A binder for this site on diadenosine tetraphosphate (Ap4A) hydrolase, a HIT family enzyme, faces a mixed chemical problem. The surface is mostly loops, where proline and tyrosine rings lie among charged side chains and exposed backbone. Covering the nonpolar parts can mean stripping water from polar neighbors, which then need new partners.

Target sequence: MKSGGDSRCPFCQDMPWALHNELGFAVYDRTPVNPGHLLLIPFRHVADWFDCTPQEHQALLELAAQGRALLLREHRPDGFNLGVNCGRAAGQSIFHVHLHLIPRYDGDMAEPLGGVRGVIPARQKY

The starting binder, a 65-residue helical miniprotein: MTREERVERNRRRFEIFRKAMAAAMEKDPSAEEAFANAMGSPEALRRVVAYYYRKYNGGDLSPLR

Here is the predicted structure of the unmutated complex.
């Protein structure tokens, strides 16, 4: 595959992004965890978050800030989880970097304490 | 509105959202795109949620905000 595209990669296709900047874009997740769930994605087809350039990391974090502002206006969440699955063992299933911005709402689950620790459900609580 | 009232409203709102989406994703190949297209508009999302909740979950609930 050549840089900038993989015809089989869904994130390399034209996507209806909500936001973009020079190096990446934000699109709503098709199977959202909560209303407003965004994916933040570099334009370049790079599989691993740790292989992004520093400029790509900065561009994605800028999109996260813009995404948060957009979501606060449109969905009024009470909080956010920000995360990335790096590798198959961590649950990555599409090997094009996508950073999750997941809006959270008071009452959206019974016991939210622990947050991202819940990637191993039995280990969510301290 | 108090924090407790907001929490209770959100519990109902998210229960409806999750039931509607789970049923729709299971039964309608177009559901993923419908939710994705509506996600940028709270009003559109409420309508999509209400549509699928009514269709597959047996309820006739007005969309929640």
């Amino acid at each position: 595959m050549k840089s900038g595209g993989d015809s089989r990669c869904p994130f390399c296709q034209d996507m209806p992004w909500a936001l973009h900047n020079e190096l990446g874009f934000a699109v709503y997740d098709r199977t959202p965890v909560n209303p407003g769930h965004l994916l933040l994605i570099p334009f370049r087809h790079v599989a691993d978050w740790f292989d992004c350039t520093p400029q790509e990391h900065q561009a994605l974090l800028e999109l996260a800030a813009q995404g948060r502002a957009l979501l606060l206006r449109e969905h009024r969440p009470d909080g956010f989880n920000l995360g990335v699955n790096c590798g198959r063992a961590a649950g990555q299933s599409i090997f094009h970097v996508h950073l999750h911005l997941i809006p959270r709402y008071d009452g959206d689950m019974a016991e939210p304490l622990g947050g991202v620790r819940g990637v191993i459900p039995a280990r969510q609580k301290y | 509105m108090t924090r407790e009232e907001r929490v209770e409203r959100n519990r109902r709102r998210f229960e409806i959202f999750r039931k509607a989406m789970a049923a729709a994703m299971e039964k309608d190949p177009s559901a993923e795109e419908a939710f994705a297209n509506a996600m940028g508009s709270p009003e559109a999302l409420r309508r999509v949620v209400a549509y699928y909740y009514r269709k597959y979950n047996g309820g006739d609930l007005s969309p929640l905000r």

Nothing here has been assayed; all structures and effects on binding are a model's predictions. Each design is made from, and compared with, the best so far, called the incumbent. Target residues are labelled as such, and all others belong to the binder.

Problem: Would V7R tighten or loosen the grip on the target?

Solution: Neither, the model suggests, so the start remains the incumbent. On helix 1, arginine rests against target Asp106 as valine does, forming no salt bridge despite the opposite charges.

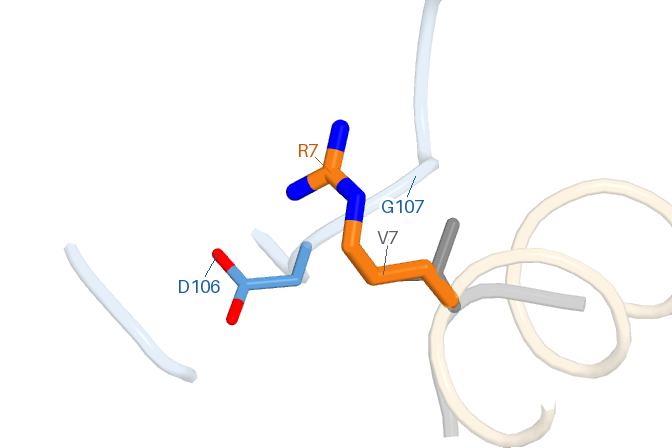
V7R near target Asp106 and Gly107, with the old side chain gray, the new one orange and target residues blue. In every panel, a dashed line is a polar contact in that particular model; the discussion ignores those that don't recur across predictions.

Problem: Is N10L/P42R bad news for binding?

Solution: Yes, predicted binding suffers greatly. In the incumbent, Asn10 on helix 1 hydrogen-bonds to the backbone of target Asp106, and Pro42 on helix 3 touches target Glu74. Leucine's side chain cannot make that bond, but the variant cannot be placed reliably, and either substitution could be responsible.

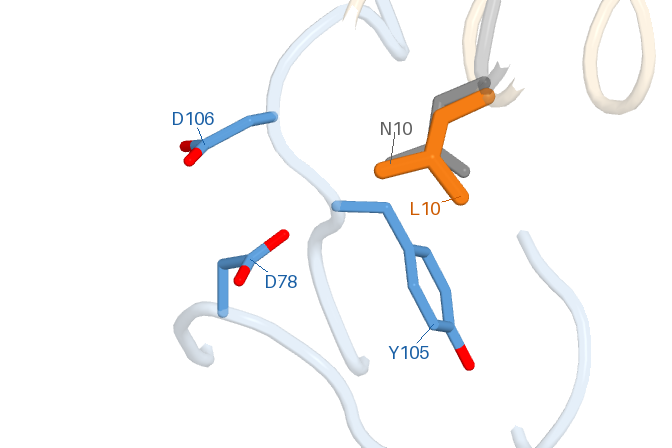
N10L, laid onto the incumbent's pose, near target Asp78, Tyr105 and Asp106.

Problem: Is V7Y expected to increase affinity for the target?

Solution: No; little change is expected, and Val7 stays. Tyrosine reaches target Gly107 as well as Asp106, but the wider contact brings no evident benefit.

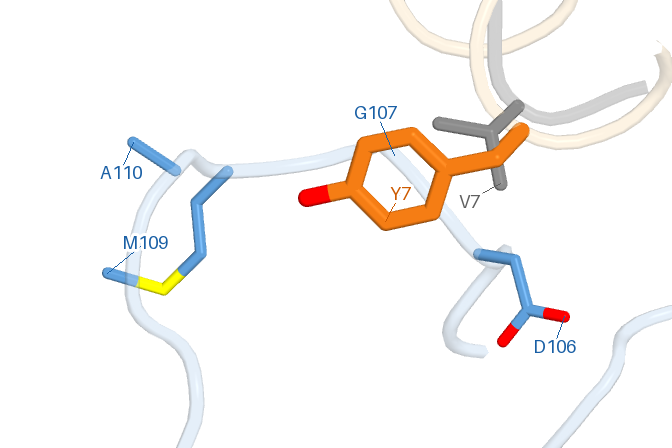
V7Y near target Asp106, Gly107, Met109 and Ala110.

Problem: What is the call on F17Y/E32Q: keep, cut or indifferent?

Solution: Indifferent; modelled binding is flat, and the incumbent stands. Either ring at position 17 on helix 1 covers target Asn34 and Pro35. On helix 2, Gln32 trades target Thr31 for Arg30, while Met25 also leaves target Thr31.

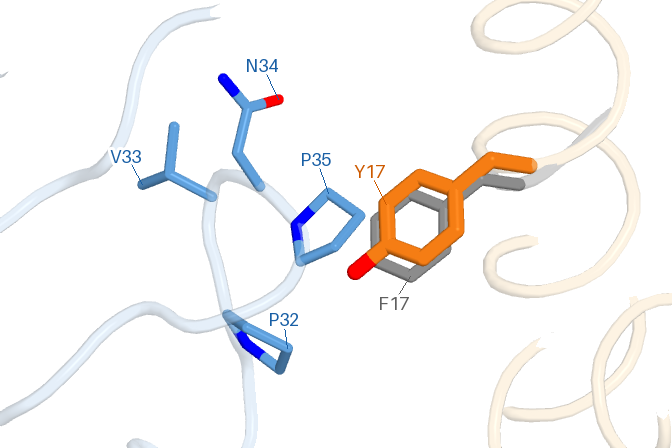
F17Y beside target Pro32, Val33, Asn34 and Pro35.

Problem: How does M39Y/L45Y change affinity for the target?

Solution: It probably lowers it, according to the model. Met39 on helix 2 nestles among target Tyr28, Pro32, Pro35 and Gly36, its backbone bonding to target His75. Leu45 on helix 3 also meets target Pro35. The tyrosines may crowd this space, though no dependable pose confirms it.

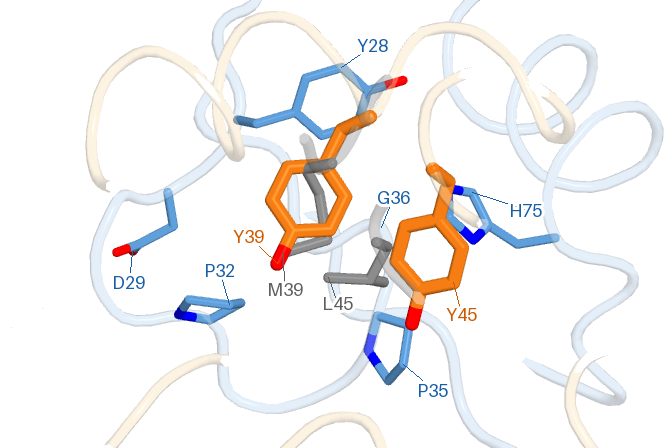
M39Y/L45Y among target Tyr28, Pro32, Pro35 and His75.

Problem: Would F14I/A36L tighten or loosen the grip?

Solution: Tighten it greatly, by prediction, making this the incumbent. Ile14 on helix 1 keeps phenylalanine's contacts with target Pro35, Tyr105 and Asp108. Leu36 on helix 2 reaches target Tyr28 as well as Arg30, alanine's only partner. Asn10 gains a hydrogen bond to target Asp78 and contact with target Tyr105, although Arg3 loses its salt bridge to target Asp106, and Met25 and Glu32 leave target Thr31. Better nonpolar fit is a plausible cause, but neither substitution can be credited alone.

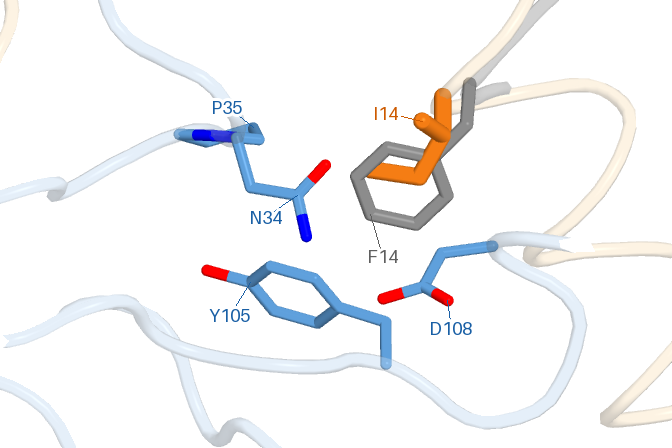
F14I near target Asn34, Pro35, Tyr105 and Asp108.

Problem: Is E33A bad news for binding?

Solution: No, the prediction is neutral, and Glu33 stays. Neither side chain at this helix 2 position engages the target consistently.

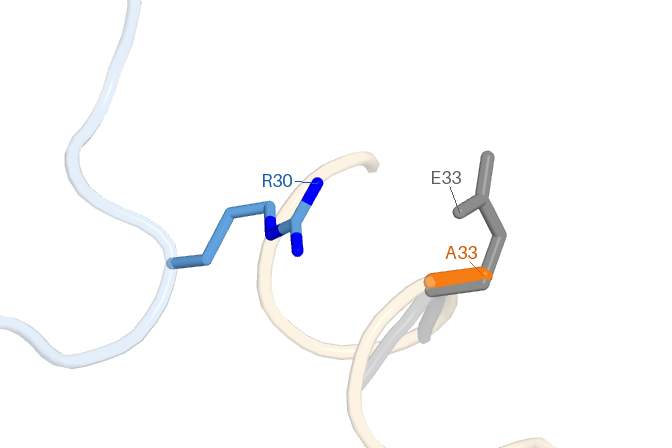
E33A shown with target Arg30.

Problem: Is M21E/E33A expected to increase affinity?

Solution: No; a decrease is expected. Met21 on helix 1 lies against target Pro32, whereas glutamate only grazes that loop. Position 33 remains unengaged and its substitution is neutral alone, so the likely cost is replacing a nonpolar contact with a charge. Arg3 regains its salt bridge to target Asp106 without rescuing the design.

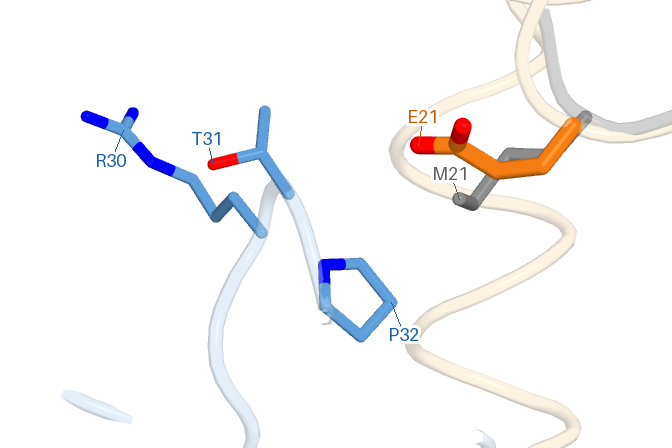
M21E near target Arg30, Thr31 and Pro32.

Problem: Keep, cut or indifferent on M25Y/N57V?

Solution: Keep; predicted binding improves, and this becomes the incumbent. Met25 on helix 1 merely brushes target Arg30, whereas tyrosine hydrogen-bonds to that residue's backbone and leans on target Thr31. Arg3 again pairs with target Asp106. Position 57 on helix 3 has no lasting target contact either way, so Tyr25 is the likelier contributor, though it is not tested alone.

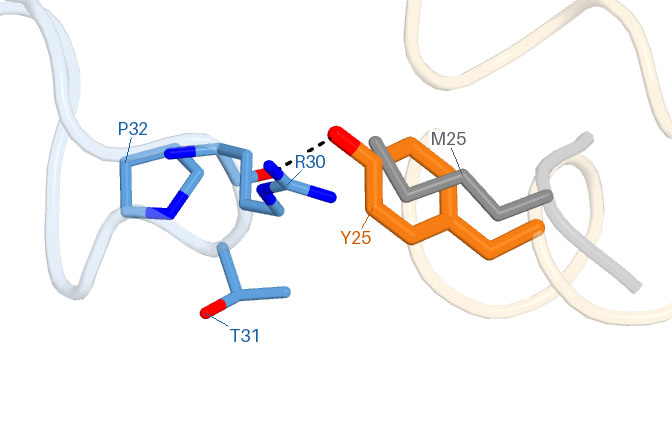
M25Y near target Arg30, Thr31 and Pro32.

Problem: How does M39D/P42H change affinity?

Solution: Predicted affinity is about unchanged, so neither is adopted. Asp39 loses target Pro32 but retains target Tyr28, Pro35 and His75, and hydrogen-bonds to the backbone of target Gly36, perhaps compensating for lost nonpolar surface. His42 only skims target Glu74 and His75. Leu45 settles against target Pro35, while Arg18 loses its bond to target Val33.

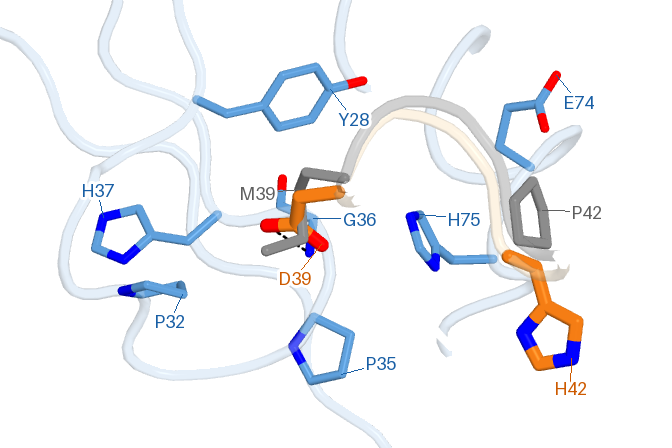
M39D/P42H among target Tyr28, Pro35, Gly36, Glu74 and His75.

Problem: Would M39V tighten or loosen the grip?

Solution: Loosen it, the model predicts. Valine keeps target Tyr28 and Pro32 but loses target Pro35, Gly36 and the bond to His75, probably because it is short and branched. Leu36 also leaves target Tyr28. New contacts from Pro42 to target His75 and Leu45 to target Pro35 do not compensate.

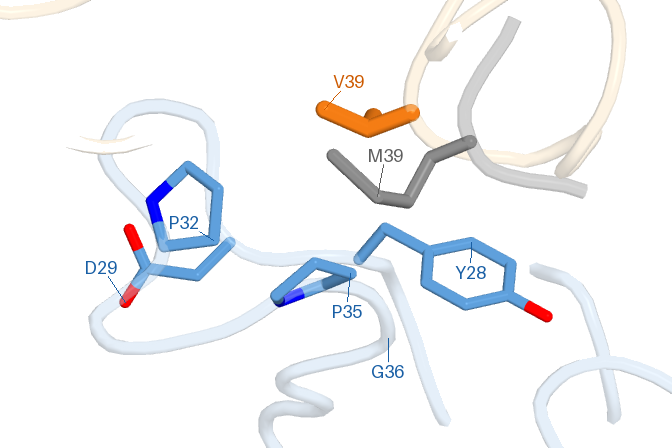
M39V among target Tyr28, Pro32, Pro35 and Gly36.

Problem: Is V7K/L45Q bad news for binding?

Solution: Yes, computed binding suffers badly. Lys7 still touches target Asp106. Where Leu45 lightly brushes target Pro35 and His75, glutamine bonds to the backbone of target Asp29, and the binder shifts. Arg13 and Phe35 find new contacts, but Phe17, Arg18 and Leu36 lose target Asn34, Asp108 and Tyr28, respectively. Since position 7 tolerates arginine, Gln45 is the stronger suspect.

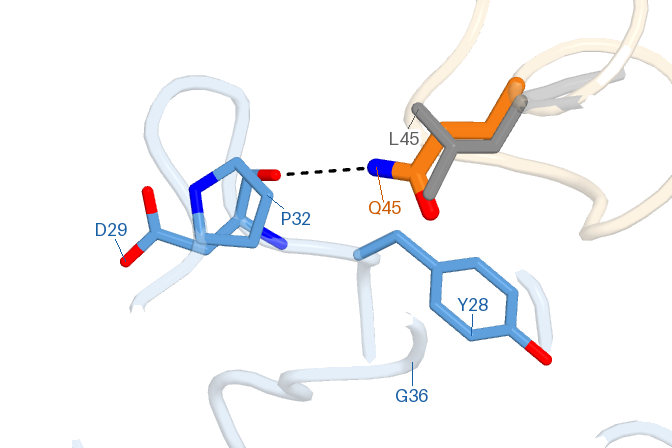
L45Q, with the old binder laid onto the new pose, near target Tyr28, Asp29, Pro32 and Gly36.

Problem: Is I14M/R18L expected to increase affinity?

Solution: No; it is expected to fall. Met14 preserves isoleucine's partners. Arg18 on helix 1, however, hydrogen-bonds to target Asn34 and the backbones of target Val33 and Asp108, while leucine scarcely reaches target Pro32 and Val33. Asn10 also loses its bond to target Asp78. The missing polar network may explain the drop, although Met14 could contribute.

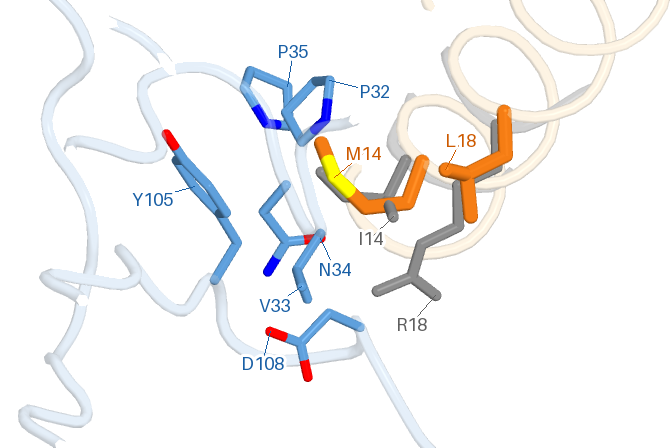
I14M/R18L near target Val33, Asn34, Pro35, Tyr105 and Asp108.

Problem: What is the call on R11S/E32A: keep, cut or indifferent?

Solution: Indifferent; predicted binding is level, and the incumbent stays. Ser11 on helix 1 touches target Gly107 as arginine does. Ala32 gives up the salt bridge to target Arg30, and Tyr25 leaves target Thr31, suggesting that neither interaction is essential.

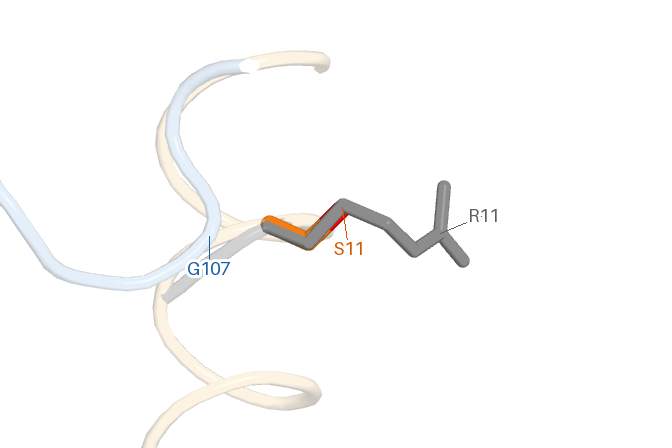
R11S beside target Gly107.

Problem: How does F17Y/L36F change affinity?

Solution: Hardly at all in the model, so neither is retained. Tyr17 holds target Asn34 and Pro35 but loses target Pro32. Phe36 adds target Pro16 and Val27 to leucine's partners. Meanwhile, Arg18 and Tyr25 lose target Val33 and Thr31, respectively, so gains and losses may cancel.

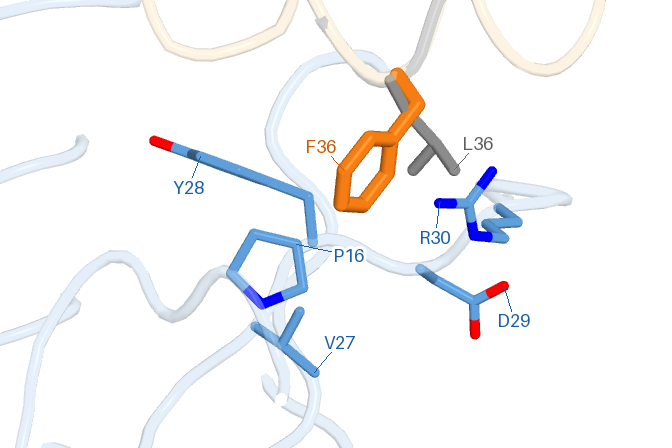
L36F near target Pro16, Val27, Tyr28 and Arg30.

Problem: Would I14H/M39Q tighten or loosen the grip?

Solution: It is predicted to loosen it. His14 hydrogen-bonds to target Asn34 and Asp108 but abandons target Pro35 and Tyr105. Gln39 bonds to the backbones of target Asp29 and Gly36 but likewise leaves target Pro35, which Leu45 now meets. Arg18 loses target Val33 and Asn34, and Arg11 loses target Gly107. The new hydrogen bonds apparently cannot repay what they displace.

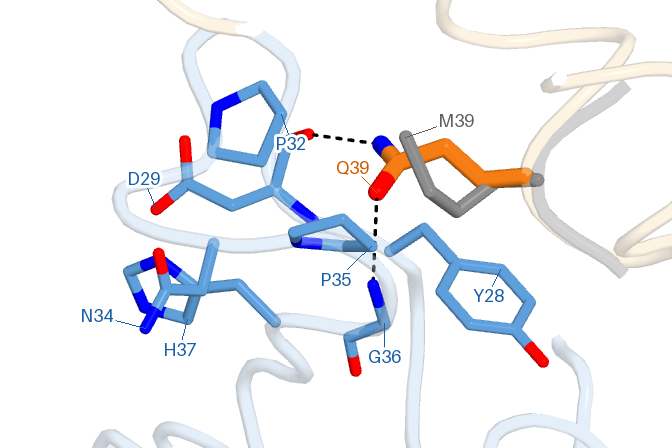
M39Q among target Tyr28, Asp29, Pro32, Pro35 and Gly36.

Problem: Is Y25M/M39S bad news for binding?

Solution: Yes, modelled binding suffers. Met25 lacks tyrosine's bond to target Arg30 and only grazes that loop, while little Ser39 retains just target Tyr28. Arg18 loses target Val33, though Pro42 and Leu45 gain target His75 and Pro35, respectively. Both substitutions remove contacts, so both may contribute.

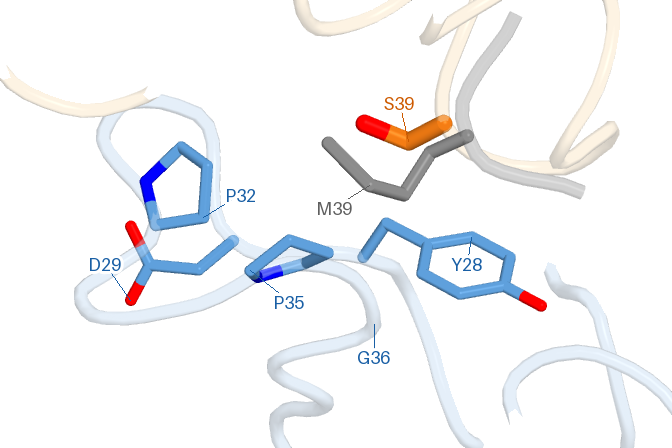
M39S among target Tyr28, Pro32, Pro35 and Gly36.

Problem: Is V7R expected to increase the present incumbent's affinity?

Solution: No; no appreciable change is expected, and Val7 stays. Arginine touches target Gly107 in addition to Asp106, but again forms no salt bridge.

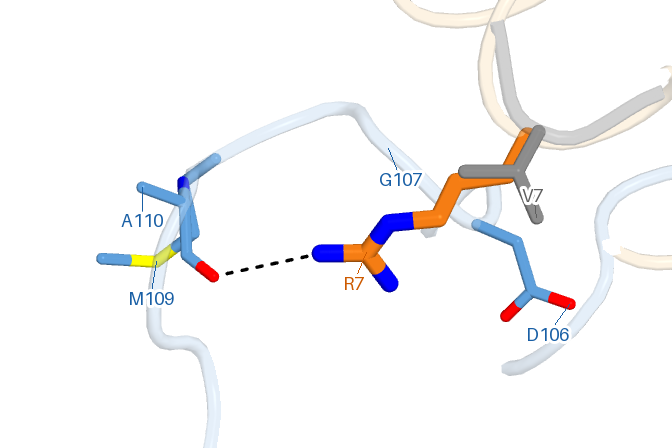
V7R near target Asp106, Gly107, Met109 and Ala110.

Problem: Keep, cut or indifferent on P42A?

Solution: Keep; predicted binding improves, giving a new incumbent. Pro42 simply rests against target Glu74, whereas Ala42 makes a backbone-to-backbone hydrogen bond with it and touches target His75. Alanine has the amide hydrogen that proline lacks, which plausibly explains the gain. Leu45 also closes onto target Pro35, while Tyr25 leaves target Thr31.

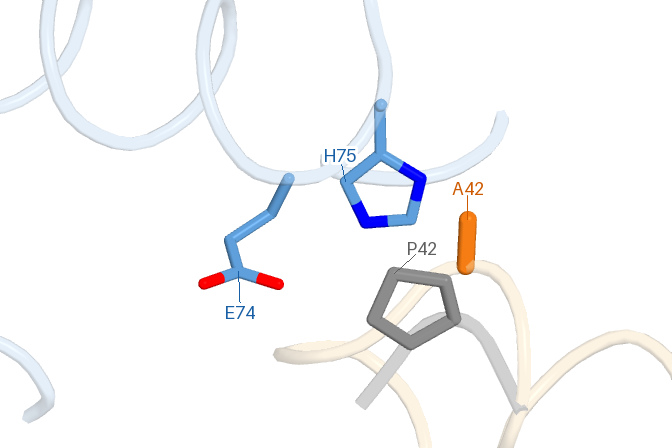
P42A beside target Glu74 and His75.

The best design overall carries F14I/M25Y/A36L/P42A/N57V and is predicted to bind far better than the start, with a confidently modelled interface.

Its sequence: MTREERVERNRRRIEIFRKAMAAAYEKDPSAEEAFLNAMGSAEALRRVVAYYYRKYVGGDLSPLR

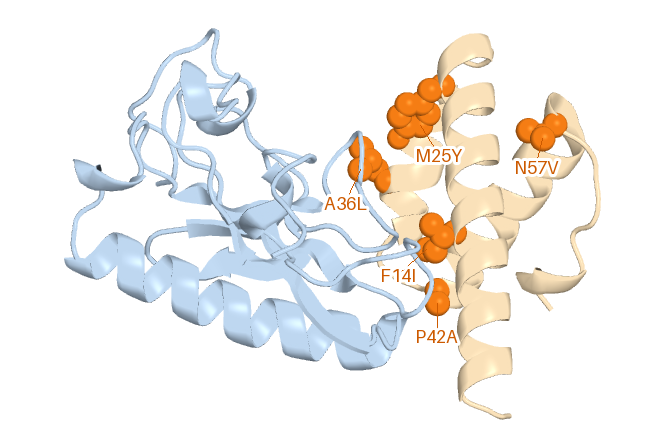
The final complex, with the target pale blue, the binder pale orange and side chains that differ from the start as orange spheres.

The predictions favor a nonpolar center, with Ile14, Phe17, Met21, Leu36, Met39 and Leu45 covering the rings of target Tyr28, Pro32, Pro35 and Tyr105. Ile14 and Leu36 are supported as a pair, and Tyr17 with Phe36 is tolerated. Position 39 seems to need a side chain that maintains contact with target Pro35, as methionine does and as aspartate does alongside His42.

Around that center, they favor hydrogen bonds to exposed target backbone: Asn10 to target Asp106, Arg18 to target Val33 and Asp108, Tyr25 to target Arg30, and the Ala42 backbone to target Glu74. Arg3 and Arg6 supply salt bridges to target aspartates, though neither is tested by substitution. Positions 7, 11, 32 and 33 accept the neutral substitutions described above without benefit.

The predictions argue against valine at 39 and proline at 42. With less certainty, because the substitutions come in pairs, they also discourage leucine at 10 or 18, histidine at 14, glutamate at 21, glutamine at 45, serine or glutamine at 39, and tyrosines at 39 and 45 together.